# Side-chain substitutions in a minibinder against an Acidaminococcus four-helix bundle protein

A binding site made of helices presents ridges and shallow grooves in which nonpolar and charged side chains lie close together. A partner has to cover the former without crowding them or stranding the latter away from water. The target here, a four-helix bundle protein from Acidaminococcus, poses this problem to a 64-residue minibinder that meets it with two helices. All structures are predicted, and every effect comes from comparing computed interfaces, not from measurement.

Target sequence: MEYSHKKLTVWQRAMELTDYVLDLTEHFPGKEQYRLVDQMCRAVVSIHSNIAEGRGKGSDKDFIRYLLIARGSACELDTQFLISHKRIYINQQQTQKACAMCYEITSMLTALIAKLDKDNNWKTTKL

Starting binder sequence: NDDDEKDEEIDRLLAEVRKAFRAFLRAASKLMDDPGDDDFDDEFDESYERIMEALDAFQAAVNQ

The two are predicted to dock like this:
């Protein structure tokens, strides 16, 4: 399906999540948890890069593969927000907002994958 | 001292990571608007390389 930047809602949500990750990690207290910051940044890059690269592929099957990776990265980031909260790097309101963004992204990716899988299943596994 | 110098280096590398992230987000946005554009495709690939290099340097400094 032809798709513009403004119609890719999951992309816009991922951009908002990236901005929020950068804002939150800038204010992490202390220096001992830079490994968590590194992991969170890599998870965000993975969400964006897999959506963008997958969209550029010529088949729905390849796109699904990339979207599955992006969804896994969003789930990983959700866990990293919970860890950050348990370690008192972010407060409960910040955590609820971050996790809601992750949930929205994973829900959108799941719906998109399901839609593409129906179309791909028709093409590849009919009979 | 040694801890202060390490902390300053890690902070500098994290600032480089943030700068690379903003460039990556711009490149990714352009590519999503026109995924067939060769110049945007190149820009995205270059920005991805730069952010991964910045993250690798940051991770190395964090881990010693």

In the starting model, binder Phe21 sits centrally against target Leu22, Cys41, Val45 and their neighbours. At one end, several binder side chains gather around target Tyr34; at the other, binder Ala28 and Met32 meet target Trp11. Each step is compared with the reference, the best design up to that point. Substitutions always refer to the binder.

## Step 1: R18Y and Q59V

Together, R18Y and Q59V are predicted to impair binding severely. On helix 1, binder Arg18 hydrogen-bonds to target Thr25 and the Leu22 backbone, while Gln59 on helix 2 rests against target Asp38. Tyrosine probably cannot reproduce the arginine's bonds, but the variant has no reliable placement, and neither substitution can be singled out. The starting design remains the reference.

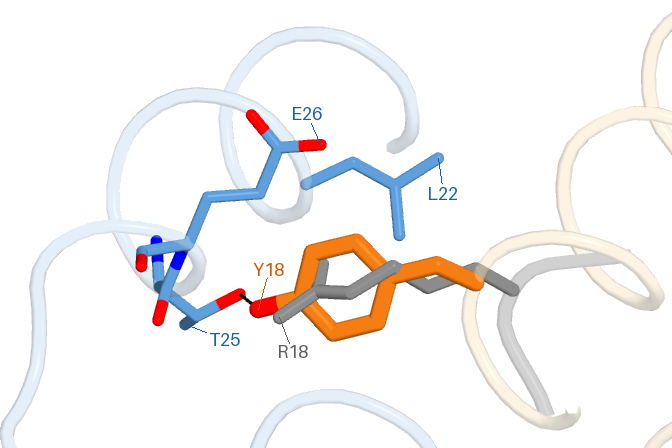
R18Y, with the old side chain in gray, the new one in orange, and target Leu22, Thr25 and Glu26 in blue. Only one of the repeated predictions is pictured each time, with dashes for its possible hydrogen bonds; a bond that most other predictions lack is treated as absent in the text.

## Step 2: F21I and S29T

With F21I and S29T, both on helix 1, the modelled interaction gets much stronger. Binder Ile21 keeps the phenylalanine's contacts with target Leu22, Cys41 and Val45 and gives up Thr18 and Val44, while binder Arg22 now reaches target Leu22. Thr29, like the serine before it, only grazes the target. A smaller central side chain may let the helices settle together, although the pair is not separated. Both substitutions are carried forward.

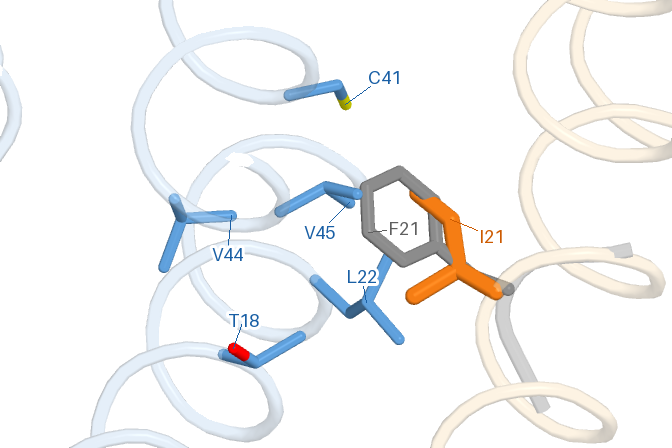
F21I among target Thr18, Leu22, Cys41, Val44 and Val45.

## Step 3: A28G

A28G is expected to enhance affinity and joins the reference. Removing the methyl group nearly ends this position's contact with target Trp11, but binder Thr29 gains a hydrogen bond to that tryptophan. Binder Val17 and Met32 also pick up target Cys41 and Leu8, respectively. Glycine usually costs helix stability; here the space it frees seems to help its neighbours approach.

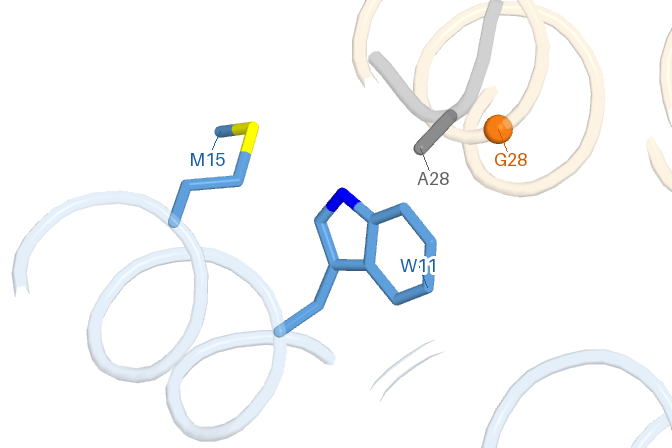
A28G beside target Trp11 and Met15.

## Step 4: F58Q

The predicted effect of F58Q is strongly negative. Binder Phe58 on helix 2 lies against target Tyr34 and Asp38, whereas glutamine instead hydrogen-bonds to the backbone of target Gln33. Helix 1 contacts also rearrange, and binder Asp7 loses a salt bridge to target Lys31. A polar bond appears to be poor compensation for the ring's broad surface, so Phe58 stays.

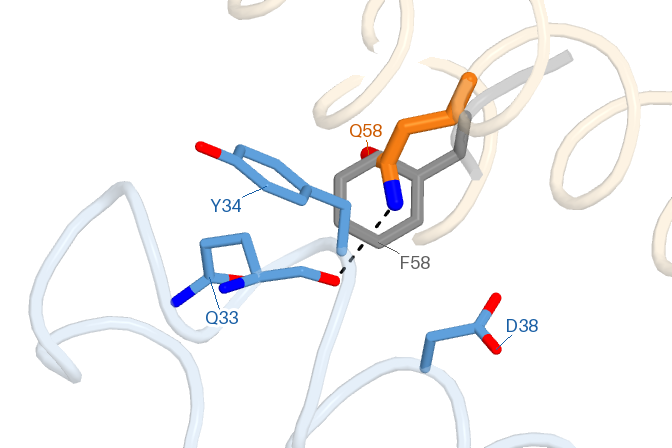
F58Q with target Gln33, Tyr34 and Asp38.

## Step 5: D7Q, D33L, L55F and Q59R

The combination of D7Q, D33L, L55F and Q59R is predicted to improve binding. On helix 1, Gln7 trades the salt bridge with target Lys31 for a hydrogen bond to Tyr34, and Leu33 gives target Leu8 a nonpolar partner. On helix 2, Phe55 keeps the contact with target Arg42 and extends over Cys41 and Val45. Binder Arg59 forms a salt bridge with target Asp38, despite the like charge of Arg42 nearby. All four enter the reference, their individual shares unresolved.

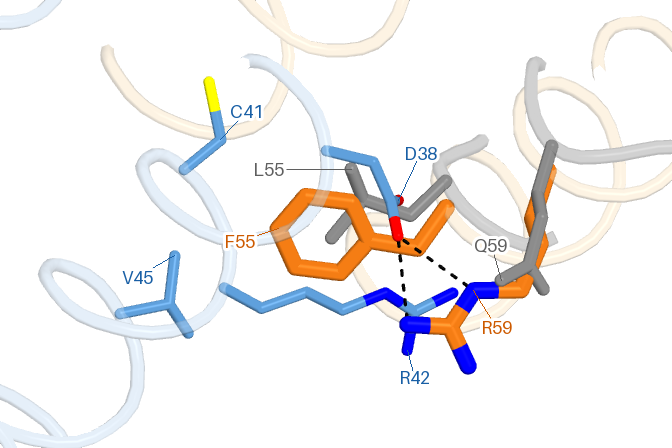
L55F and Q59R facing target Asp38, Cys41, Arg42 and Val45.

## Step 6: Q7D, F55Y and R59Q

The modelled interaction gets much weaker with Q7D, F55Y and R59Q. Binder Asp7 finds no lasting partner, Tyr55 and Gln59 merely brush the target, and binder Asp11 loses its hydrogen bond to target Tyr34. Because Asp7 and Gln59 occur in earlier references, suspicion falls on the new tyrosine hydroxyl, which may be costly to bury, but this is an inference. The reference is unchanged.

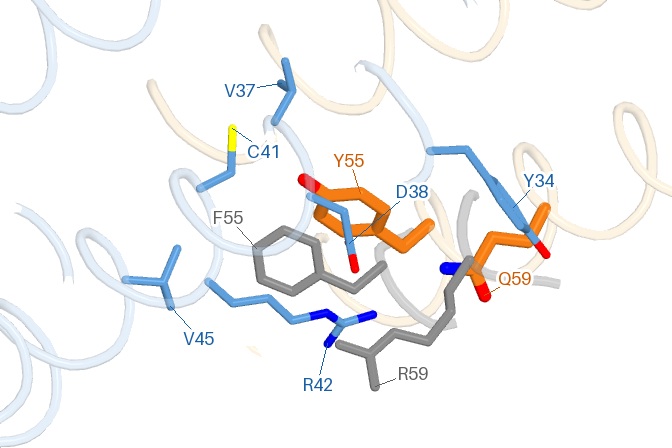
F55Y and R59Q near target Tyr34, Asp38, Cys41 and Arg42.

## Step 7: D11T, R22A, I51V and R59Y

D11T, R22A, I51V and R59Y are expected to reduce affinity sharply and are set aside. In the reference, binder Asp11 and Arg59 make polar links to target Tyr34 and Asp38, while binder Arg22 and Ile51 touch target Leu22 and Val45. The set removes charges and trims side chains across both helices. No dependable bound arrangement emerges, so the cause cannot be located.

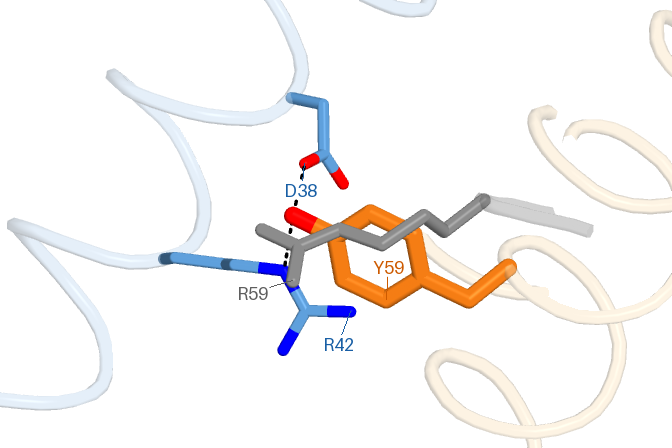
R59Y beside target Asp38 and Arg42.

## Step 8: L33M and F44Y

Pairing L33M with F44Y is predicted to diminish binding greatly. Binder Met33 fails to hold the leucine's contact with target Leu8. On helix 2, Phe44 lies against target Ala52 and Arg55, whereas Tyr44 meets target Trp11. Contacts as distant as that of binder Leu14 with target Val37 disappear, suggesting that these conservative-looking changes shift the whole binder. Neither is kept.

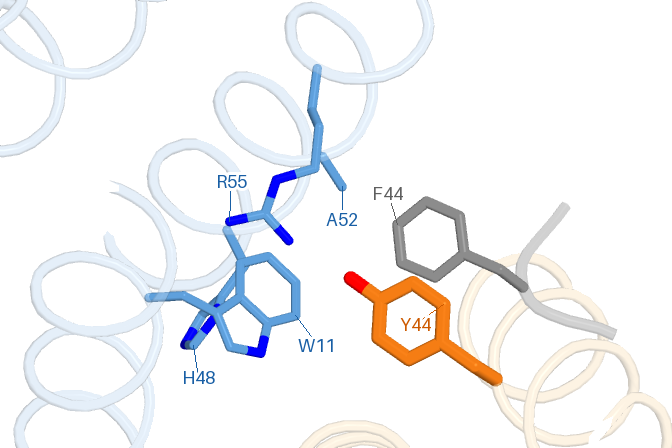
F44Y with target Trp11, His48, Ala52 and Arg55.

## Step 9: R18I, L31V and R59E

For R18I, L31V and R59E, the predicted effect is strongly negative, and the reference stands. The variant's position on the target is uncertain, leaving only the old contacts to reason from. An isoleucine side chain cannot make the hydrogen bonds of binder Arg18 to target Thr25, and valine has less reach than binder Leu31 toward target Arg55. Glu59 would face target Asp38 with a like charge. Any of these may contribute.

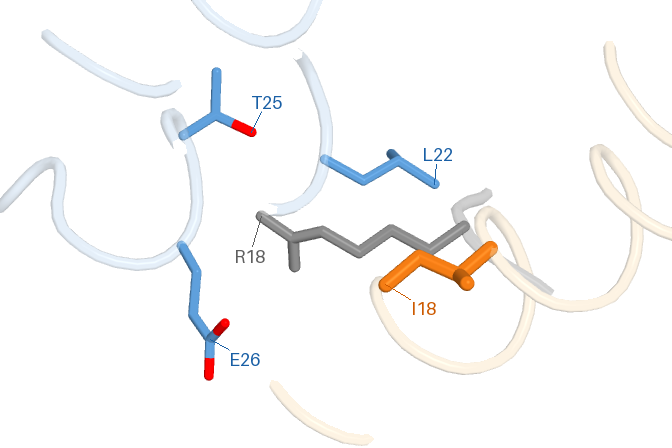
R18I near target Leu22, Thr25 and Glu26.

## Step 10: F24Q, L25F and N63I

A large drop in affinity is expected from F24Q, L25F and N63I, and none is retained. In the reference, binder Phe24 covers target Val45, His48 and Ser49; binder Leu25 fits against target Met15, Thr18 and His48; and binder Asn63 hydrogen-bonds to target Arg35. Moving the aromatic bulk along by one residue could leave a gap beside a crowded spot, though there is no trustworthy model of the complex to confirm it.

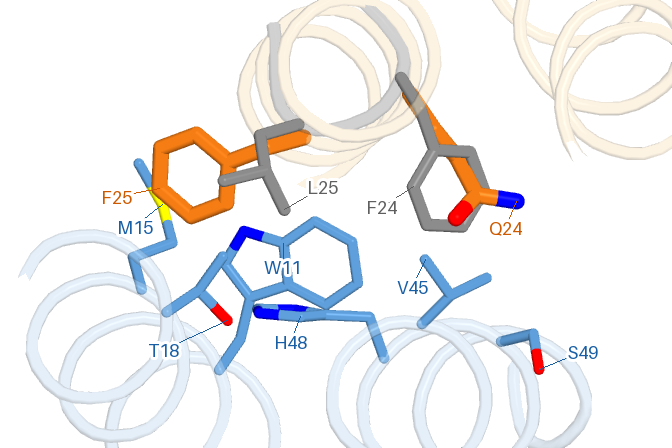
L25F and F24Q, laid onto the earlier design's pose, with target Met15, Thr18, Val45, His48 and Ser49.

## Step 11: F24H, D41E, I51L and F55D

F24H, D41E, I51L and F55D make the modelled interaction far weaker. Binder His24 hydrogen-bonds to target Ser49 in place of the phenylalanine's packing, Glu41 loses the salt bridge to target Arg55, and Leu51 still touches target Val45. Binder Asp55 pairs with target Arg42 but sits near the negative Asp38 and no longer covers Cys41 or Val45. Lost nonpolar coverage is a plausible cause. The reference is kept.

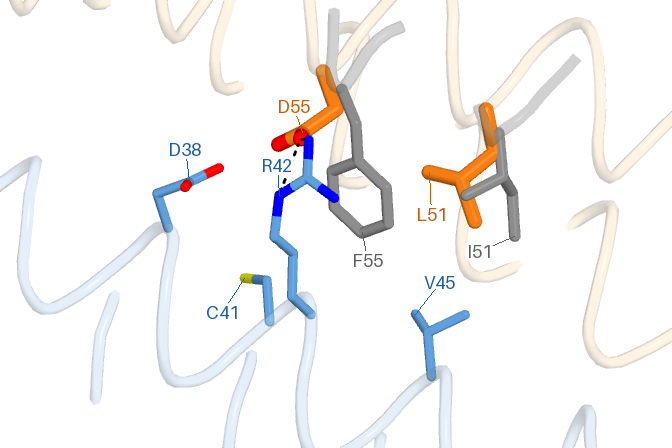
F55D and I51L opposite target Asp38, Cys41, Arg42 and Val45.

## Step 12: R18H, D45W and R59N

The set R18H, D45W and R59N is predicted to impair binding greatly. Binder His18 preserves most of the arginine's contacts but not its bond to the backbone of target Thr25. Binder Trp45 exchanges a salt bridge with target Arg55 for contact with Ala52 and Glu53, and Asn59 scarcely reaches target Asp38. The added aromatic surface apparently does not repay the lost polar links, and the set is dropped.

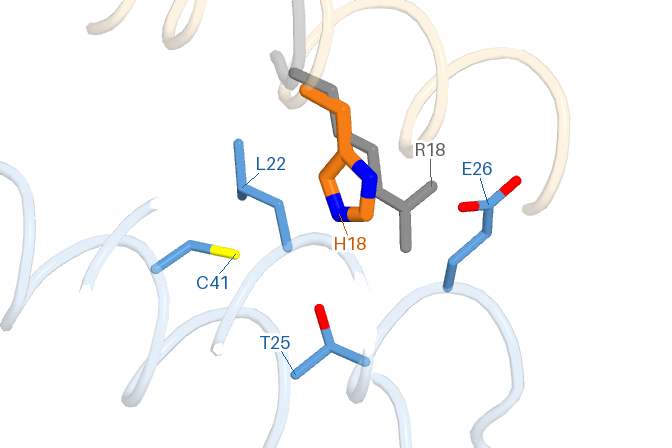
R18H with target Leu22, Thr25, Glu26 and Cys41.

## Step 13: D45H

D45H alone leaves predicted binding about the same. This helix 2 position swaps its salt bridge with target Arg55 for a hydrogen bond to target Glu53. Either the two interactions are comparable or neither matters much, which suggests that losing this bridge does not by itself explain step 12. The reference keeps Asp45.

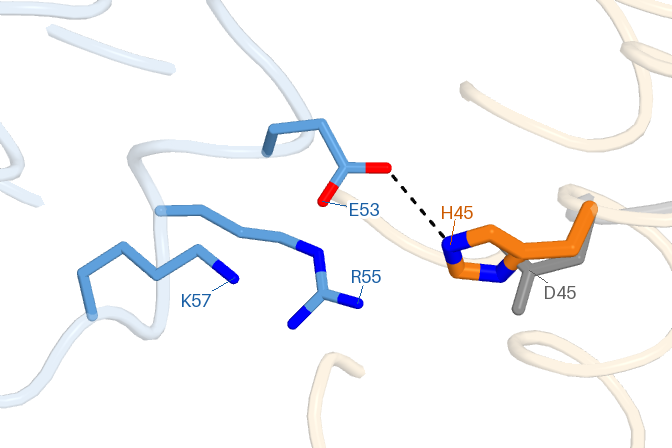
D45H near target Glu53, Arg55 and Lys57.

## Step 14: T29E

T29E is expected to reduce affinity severely. The glutamate leans on target Met15, and the threonine's hydrogen bond to target Trp11 is gone. Binder Phe24 and Leu33 lose target Val45 and Leu8, respectively, even as binder Arg22 gains salt bridges to target Asp19 and Asp23. A long, charged side chain probably fits poorly in this largely nonpolar patch. Thr29 is retained.

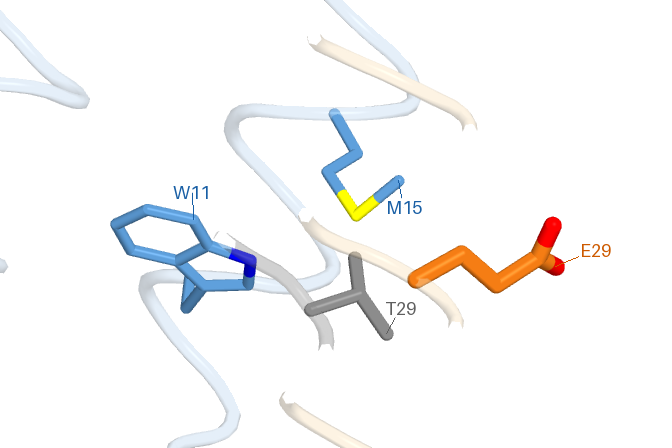
T29E beside target Trp11 and Met15.

## Step 15: I10E, F24T and F44W

With I10E, F24T and F44W, the predicted effect is heavily negative. Binder Ile10, Phe24 and Phe44 normally rest on target Tyr34, His48 and Ala52, respectively, among other partners. Adding charge to the first, shrinking the second and enlarging the third may disturb packing along the whole interface, but the variant cannot be placed with confidence. The reference carries on unaltered.

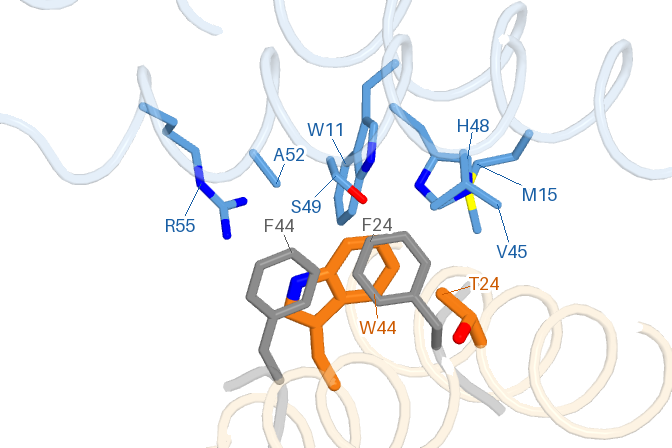
F44W and F24T with target Trp11, Val45, His48, Ser49, Ala52 and Arg55.

## Step 16: D11E, L25V and I51V

D11E, L25V and I51V are predicted to boost binding, and this variant becomes the reference. The longer binder Glu11 keeps the hydrogen bond to target Tyr34 and also lies against it, while binder Asp3 gains a salt bridge to target Lys31. Val25 retains target Met15 and His48 but releases Thr18, and Val51 still meets target Val45. Compact central residues may again ease the fit, though none is tested alone. I51V also appears in step 7, showing that a rejected set can contain a tolerated substitution.

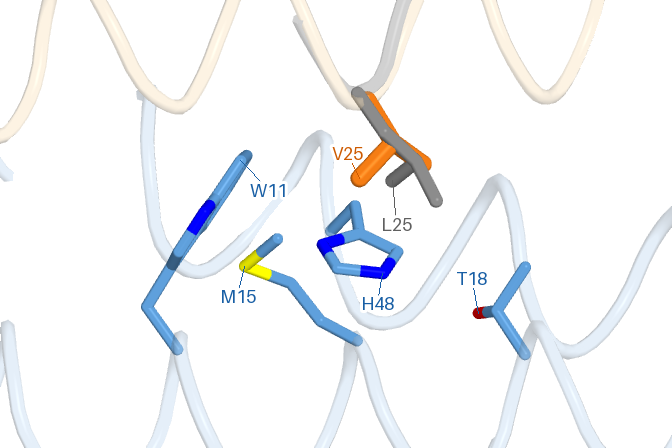
L25V among target Trp11, Met15, Thr18 and His48.

## Step 17: Q7D, I21F, R22Q and M52T

The modelled interaction gets far weaker under Q7D, I21F, R22Q and M52T, which are not adopted. In the reference, binder Gln7 bonds to target Tyr34, Ile21 fills the centre, Arg22 pairs with target Asp23, and Met52 only skims target Arg42. Renewed bulk at position 21 would be consistent with step 2 as a cause. However, the starting design docks with Phe21 and this variant has no convincing placement, so the surrounding sequence probably matters too.

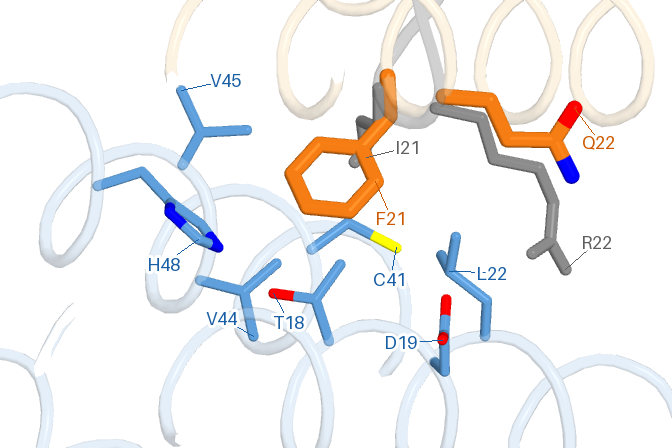
I21F and R22Q, laid onto the earlier design's pose, with target Thr18, Asp19, Leu22, Cys41 and Val45.

## Step 18: Q7D, E11D and F55L

Q7D, E11D and F55L, all returns to starting residues, leave expected affinity essentially unchanged. Binder Asp7 takes over the salt bridge to target Lys31 from Asp3, and Asp11 still bonds to target Tyr34. Leu55 keeps target Arg42 but not Cys41 or Val45, while binder Val17 picks up target Cys41. Such compensation may explain the tie, and it hints that D33L or Q59R matters more in step 5. The reference is retained.

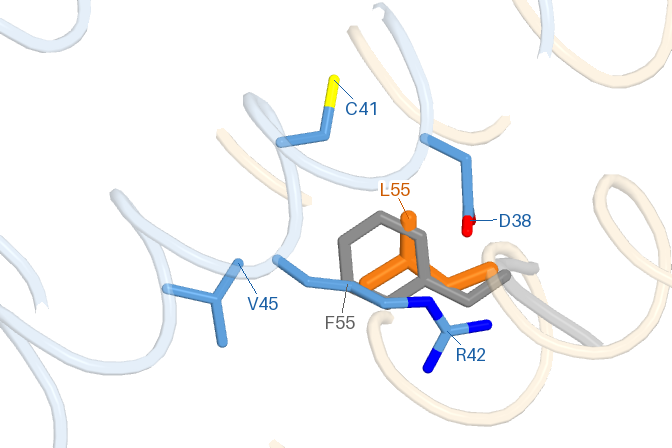
F55L facing target Asp38, Cys41, Arg42 and Val45.

## The final design

The best design is that of step 16, which carries D7Q, D11E, F21I, L25V, A28G, S29T, D33L, I51V, L55F and Q59R. Its interface is modelled with confidence, and its predicted binding is far stronger than that of the starting design.

Final binder sequence: NDDDEKQEEIERLLAEVRKAIRAFVRAGTKLMLDPGDDDFDDEFDESYERVMEAFDAFRAAVNQ

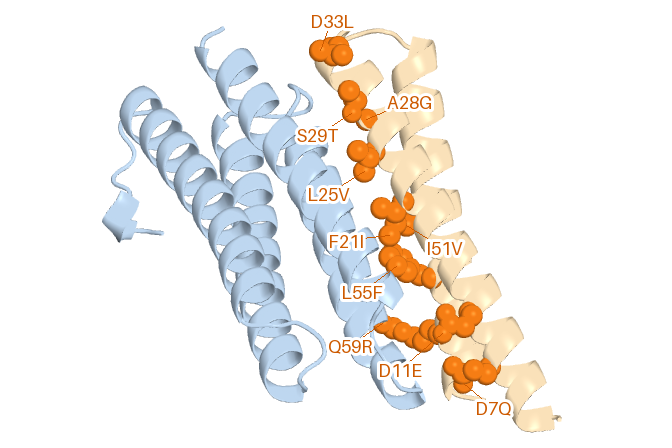
The final complex, with the target in pale blue, the binder in pale orange, and side chains that differ from the start as orange spheres.

## What the target asks of a binder

Over the target's central Leu22, Cys41, Val45 and His48, the predictions favor compact nonpolar residues, binder Ile21, Val25 and Val51, flanked by Phe24 and by phenylalanine or leucine at position 55. Near target Trp11 and Leu8, they favor glycine at binder position 28, a small hydrogen-bonding threonine at 29, and nonpolar Met32 and Leu33. Target Tyr34 is best served by binder Phe58, with aliphatic neighbours and a hydrogen-bonding carboxylate at position 11. The preferred designs also keep binder Arg18 at target Thr25, Arg59 at target Asp38 and Phe44 at target Ala52, although these positions change only alongside others.

The predictions most directly disfavor glutamine at binder position 58 and glutamate at 29. Combined substitutions further argue against polar residues at 24 and 55, aromatic bulk at 21 and 25, and larger rings at 44. Positions 7, 11 and 45 allow some exchange among polar residues, but new hydrogen bonds or salt bridges are generally not predicted to make up for lost aromatic packing at 24, 55 or 58.